Biochemist: The target is the Restriction system protein Mrr-like N-terminal domain-containing protein from Poribacteria bacterium.

Target sequence: MSITGKKELEKPILEILADGKEWERMALVVELASRLSLTDAELSEGLGGRHAETISKSKLYRYANRAMEDLQVDGFIENPEHGIWRIKT

Starting nanobody, numbered sequentially along the chain: QVQLVESGGGLVQPGGSLRLSCAASRSISDFLIMGWYRQAPGKERESVASHRLYRKAEYADSVKGRFTISRDNAKNTVYLQMNSLKPEDTAVYYCTTTLSLREPRSWGQGTQVTVSS

The predicted pose of the binder on its target:
Amino acid sequence: MSITGKKELEKPILEILADGKEWERMALVVELASRLSLTDAELSEGLGGRHAETISKSKLYRYANRAMEDLQVDGFIENPEHGIWRIKT
Amino acid sequence: QVQLVESGGGLVQPGGSLRLSCAASRSISDFLIMGWYRQAPGKERESVASHRLYRKAEYADSVKGRFTISRDNAKNTVYLQMNSLKPEDTAVYYCTTTLSLREPRSWGQGTQVTVSS
């Protein structure tokens, strides 16, 4: 599955956070990659056609962060501690 | 594109109940936000009930405890149960949904609810 934008990640992120537990950012992104069945090649795709040598430089990570910001602003999720995320109560 | 069709409106006496239905053209499990708005003559459209996926429903203060939003995924239908109706609830009720953030909402055509003796 090739990631084309942050909109594709909105529902999958919510599904991960639906259990109400706190998630560390990288753990959430790794779980997201697993649920989307991303290949190593897809995980190595960076923005602008660049190679991503780490997950933090991948399209997945960048778009997931953007989707999480939108979800937070729109009242779905919250950031109770630095780097920790959960569904908003 | 999502098509939304409301039904269940009508004329009811004060203290009565109505259940509005909103049939969707696609799986409602895809909806990030489901909502009901209403517009009375000469007034601005206002939110009545809103349900963000996986959160508790939120309601306008004027309807709390009387109205309940719900969904039936098997029927692809969103409901608004309206109890203890008052004349002030008279309005056209609209179902709305958001599939993706930062995209325009989808709206139904509306269904008239009239609460009168």

Structural biologist: Every structure and binding change here is a computed prediction, not a measurement.

Biochemist: Is R52->M with E103->W in the nanobody a favourable change for binding?

Structural biologist: No, it is predicted to be strongly unfavourable. In the starting design, our template, binder R52 in CDR2 hydrogen-bonds to the backbone of target D74 and lies against G75 and F76. Binder E103 in CDR3 forms a salt bridge with target K7. Both replacements are uncharged, and the variant has no reliable placement on the target. Either mutation could be responsible.

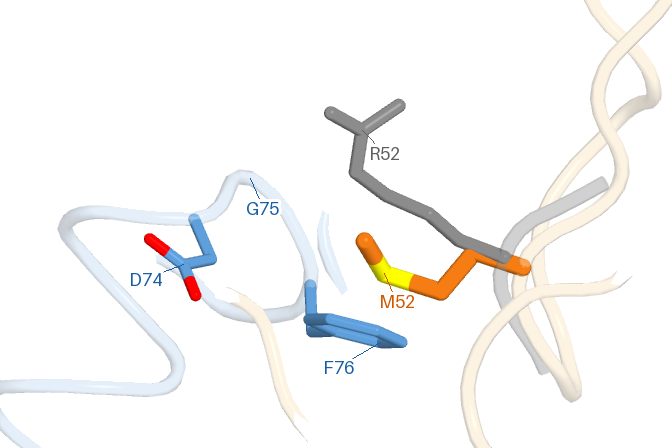
R52->M laid onto the template's pose, with the old side chain gray, the new one orange and target D74, G75 and F76 blue. Throughout, dashed lines are the polar contacts of just the one model drawn; a bond that most other predictions lack is treated as absent in the text.

Biochemist: Should E103->D be considered a gain-of-binding variant?

Structural biologist: No, predicted binding is about the same, so the template stays. The shorter aspartate keeps the salt bridge to target K7 but gives up glutamate's packing against it, which suggests that this packing adds little.

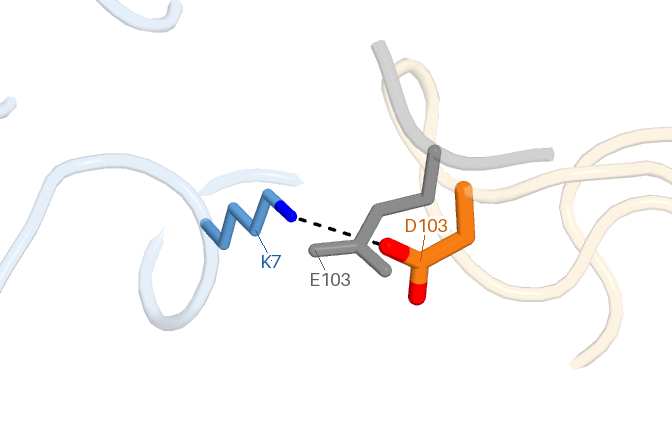
E103->D beside target K7.

Biochemist: Estimate whether Y54->F with S100->D improves, impairs or maintains binding.

Structural biologist: It is expected to impair binding severely. Binder Y54 in CDR2 rests on target L14, E15, A18 and I87, while binder S100 in CDR3 hydrogen-bonds to target E10. Aspartate would put a negative charge near that glutamate, so repulsion is plausible. With two mutations and no dependable model of the complex, that remains an inference.

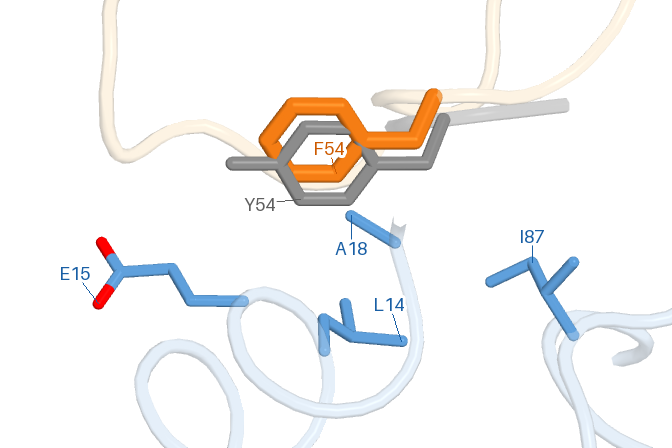
Y54->F laid onto the template's pose, with target L14, E15, A18 and I87.

Biochemist: Is R55->K a favourable change?

Structural biologist: No, the prediction is very unfavourable. Binder R55 in CDR2 hydrogen-bonds to the backbone of target G75, K88 and T89, and leans on F76 and K88. With lysine, the binding arrangement becomes uncertain. Positive charge alone is apparently insufficient, perhaps because a single amine cannot reproduce the flat shape and spread of hydrogen-bond donors that arginine offers.

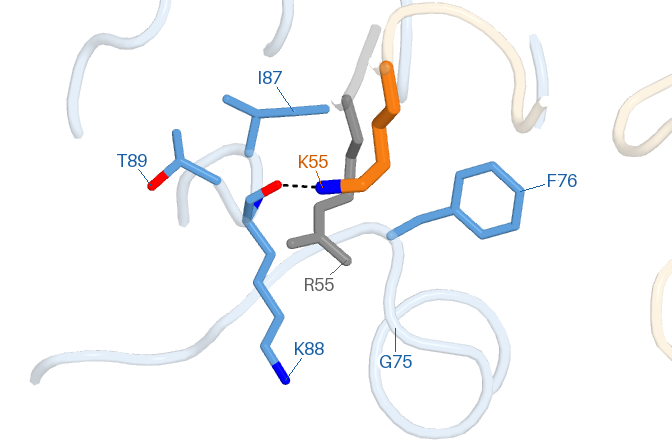
R55->K with target G75, F76, I87, K88 and T89.

Biochemist: Does Y54->F with E103->W count as a gain of binding?

Structural biologist: No, it loses predicted binding. Phenylalanine removes the hydroxyl from the ring beside target L14, E15, A18 and I87, and tryptophan removes the charge that pairs with target K7. Losing that salt bridge could matter, but the new contacts cannot be read reliably, and neither mutation is tested alone.

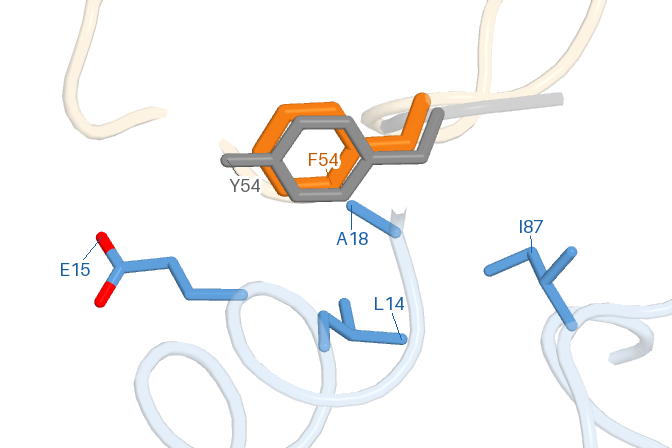
Y54->F with target L14, E15, A18 and I87.

Biochemist: Would you expect S100->W to improve, impair or maintain binding?

Structural biologist: It likely maintains binding, according to the prediction, and is not carried forward. Serine's hydrogen bond to target E10 gives way to tryptophan packing against target K7. The position seems to have room for a large ring, with the new contact roughly offsetting the old.

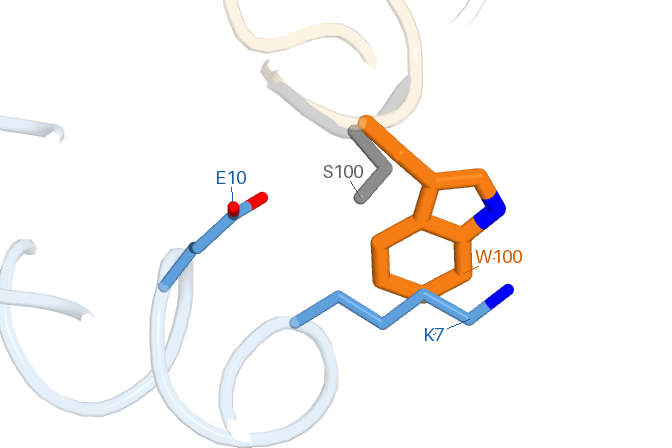
S100->W near target K7 and E10.

Biochemist: Could you say whether L32->Y with S100->G is favourable?

Structural biologist: It is computed to be highly unfavourable. Binder L32 in CDR1 fits among target E10, K11 and F76, where tyrosine may be too bulky. Glycine at binder position 100 removes the hydroxyl that bonds to target E10 and may loosen the loop. No trustworthy complex emerges to distinguish these explanations.

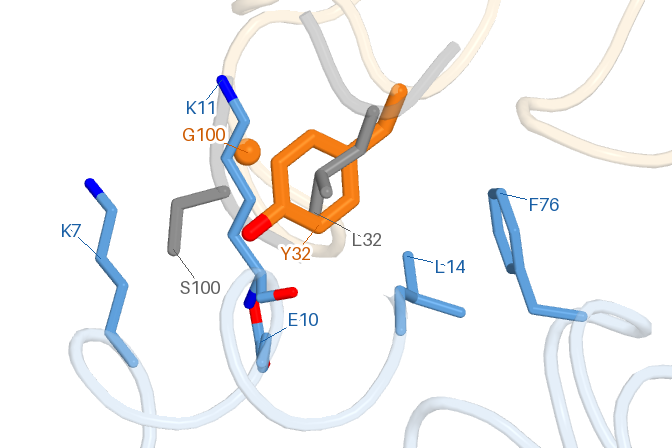
L32->Y and S100->G with target K7, E10, K11, L14 and F76.

Biochemist: Is R55->Q with L101->N a gain-of-binding variant?

Structural biologist: No, predicted binding falls sharply. Binder L101 in CDR3 nestles among target E10, D70, L71, D74 and F76, and polar asparagine is probably a poor match for that partly hydrophobic patch. Glutamine may also fail to replace the bonds from binder R55 to the target backbone. The variant's position on the target is unresolved, and the loss belongs to the pair.

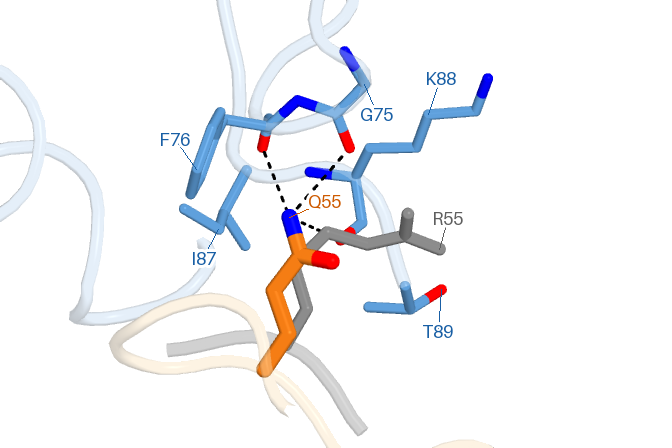
R55->Q with target G75, F76, I87, K88 and T89.

Biochemist: What is your estimate for R52->K with Y54->V?

Structural biologist: It is expected to impair binding. Lysine may miss arginine's bond to the backbone of target D74, and valine is probably too small to cover target L14, E15 and A18 as a ring does. Both ideas rest on the template's contacts, since the variant has no convincing fit.

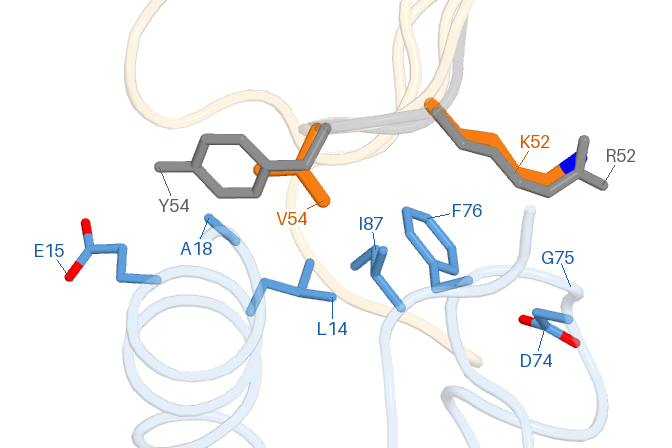
R52->K and Y54->V with target L14, E15, A18, D74, G75, F76 and I87.

Biochemist: Is Y54->F with R55->H a favourable change?

Structural biologist: Yes, it is predicted to be favourable, and it becomes the template. Binder F54 still covers target L14, E15 and A18 but no longer reaches I87. Binder H55 now lies against target I87 and F76 and hydrogen-bonds to the backbone of F76 and K88. Histidine's flat, polar ring may supply packing and hydrogen bonding in a way lysine cannot. Y54->F also appears in two losing pairs, so the two neighbours may complement each other, but neither can take the credit alone.

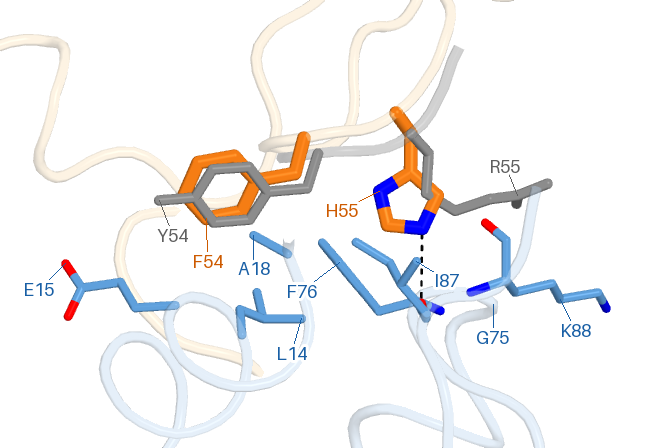
Y54->F and R55->H with target L14, E15, A18, G75, F76, I87 and K88.

Biochemist: On this template, should R52->N be considered a gain of binding?

Structural biologist: No, it brings a large predicted loss. Binder R52 still bonds to the backbone of target D74 and rests against F76, whereas the asparagine variant has no well-defined placement. The much shorter side chain probably cannot span the distance to that surface.

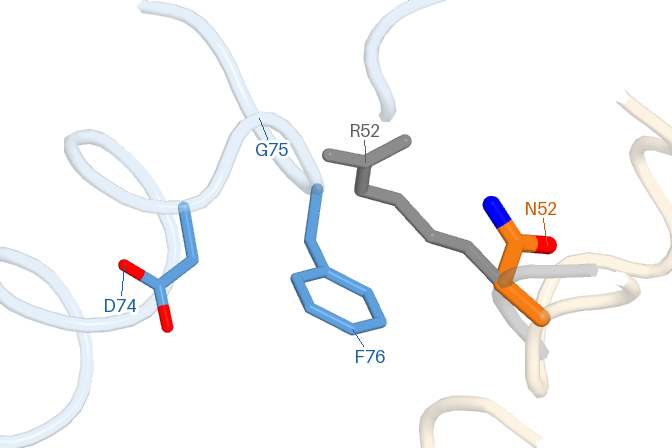
R52->N laid onto the template's pose, with target D74, G75 and F76.

Biochemist: Estimate whether S100->Y improves, impairs or maintains binding.

Structural biologist: It is expected to improve binding greatly, and Y100 joins the template. Before the mutation, binder S100 both touches target K7 and hydrogen-bonds to E10. Tyrosine keeps only the K7 contact, and its ring may cover the lysine's hydrocarbon stretch better. The contacts alone do not explain so large a gain, especially as tryptophan also meets K7 and is neutral on the earlier template.

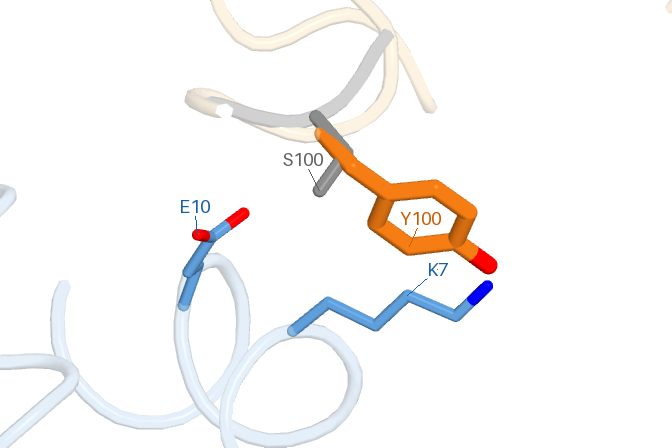
S100->Y near target K7 and E10.

Biochemist: Is M34->V favourable for binding?

Structural biologist: Yes, the prediction is favourable, and V34 is carried forward. Neither methionine nor valine at this CDR1 position makes a persistent contact with the target, so the interface offers no direct explanation. The compact, branched valine might help support the loop carrying binder L32 and I33.

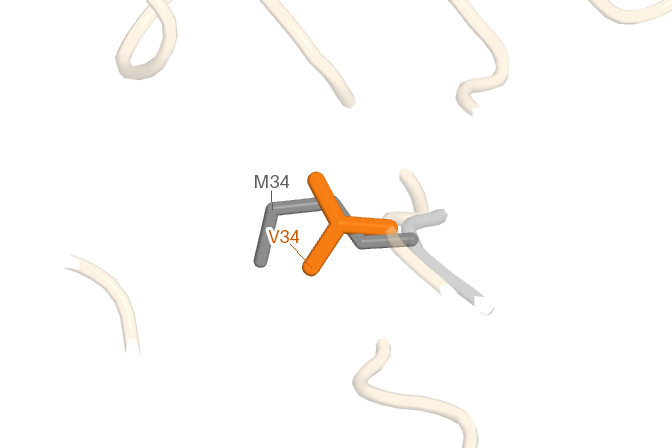
M34->V, with no target residue close enough to be drawn.

Biochemist: Does L53->R with L101->P gain binding?

Structural biologist: No, modelled binding drops steeply, leaving no credible arrangement of the complex. Binder L53 in CDR2 touches target K11 and L14, so arginine would bring a positive charge near a lysine. Binder L101 makes a backbone hydrogen bond to target E10 as well as filling the patch by L71 and F76. Proline lacks a backbone NH and could also reshape the loop. Either mutation, or both, may do the damage.

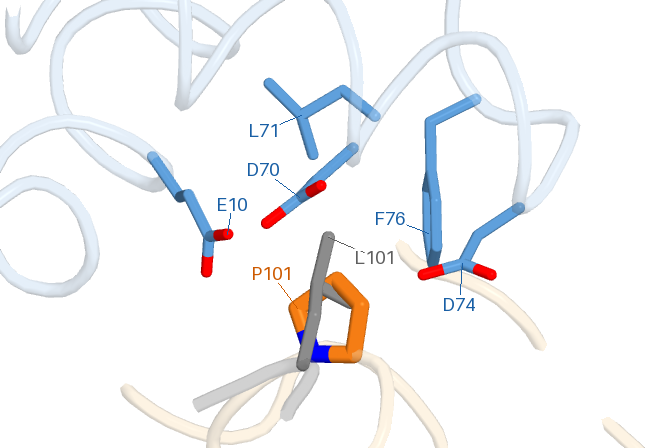
L101->P with target E10, D70, L71, D74 and F76.

Biochemist: Would R52->K with K56->R improve, impair or maintain binding?

Structural biologist: It is expected to maintain binding, and the template stays unchanged. Binder K52 loses the hydrogen bond to target D74 but lies against G75 and F76. Binder position 56 has no lasting target contact with either residue. The D74 bond therefore seems dispensable in this setting, where another long, positive side chain can serve, although a contribution from R56 cannot be excluded.

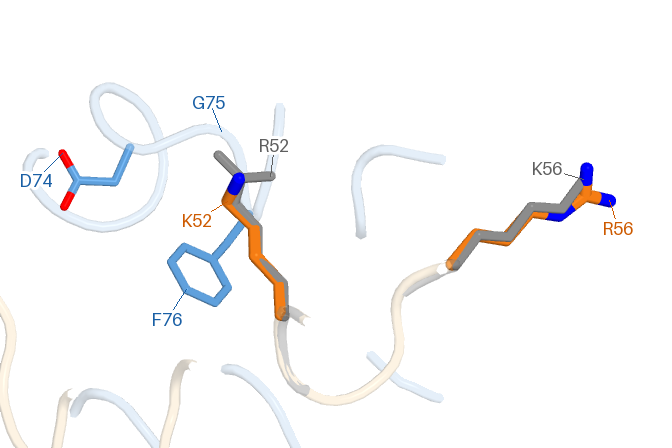
R52->K and K56->R with target D74, G75 and F76.

Biochemist: Is Y100->L a favourable change?

Structural biologist: No, it is predicted to be strongly unfavourable. Leucine still touches target K7, and binder E103 gains packing there too, but binder L53 loses its contacts with target K11 and L14. Simply reaching K7 is apparently not enough. Tyrosine may help seat the nanobody so that CDR2 also stays against the target.

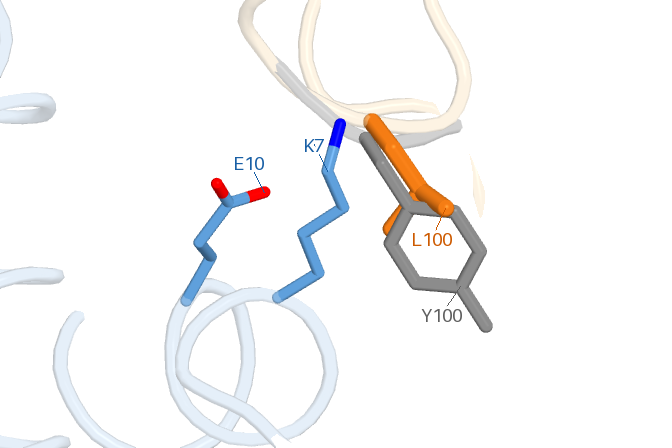
Y100->L near target K7 and E10.

Biochemist: Which design comes out best overall?

Structural biologist: The one carrying M34->V, Y54->F, R55->H and S100->Y. Its predicted binding is far better than the starting design's, and its interface is modelled with confidence.

Its sequence is: QVQLVESGGGLVQPGGSLRLSCAASRSISDFLIVGWYRQAPGKERESVASHRLFHKAEYADSVKGRFTISRDNAKNTVYLQMNSLKPEDTAVYYCTTTLYLREPRSWGQGTQVTVSS

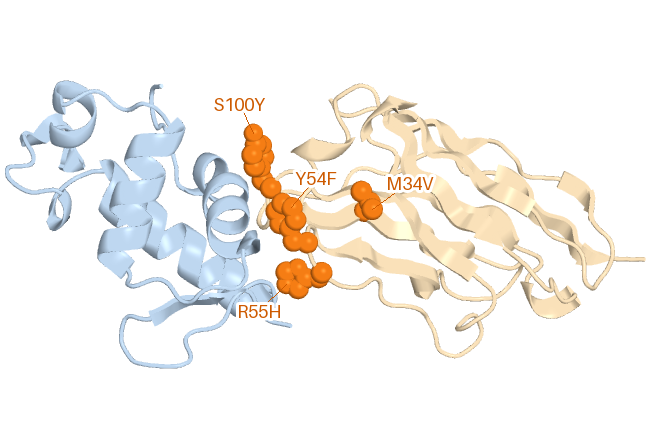
The whole final complex, with the target pale blue, the binder pale orange and the side chains that differ from the start as orange spheres.

Biochemist: What does this target want from a binder?

Structural biologist: The predictions favour surrounding target F76, here with binder L32, I33, R52, H55 and L101, and covering the helical surface around target L14 with binder L53 and F54. Salt bridges join binder D30 to target K11, binder R102 to target D70 and D74, and binder E103 to target K7. Binder D30, I33 and R102 are never varied, so their importance is inferred from contacts alone.

On the binder, the clearest preference is tyrosine at 100. The predictions also favour phenylalanine at 54 paired with histidine at 55, valine at 34 away from direct contact, a long positive side chain at 52, and either acidic residue at 103.

They argue against asparagine at 52, lysine at 55 and leucine in place of tyrosine at 100. More tentatively, because the evidence comes from paired mutations, they discourage enlarging L32, putting a charge at 53, shrinking the ring at 54, placing an acid at 100, swapping L101 for asparagine or proline, and putting tryptophan at 103.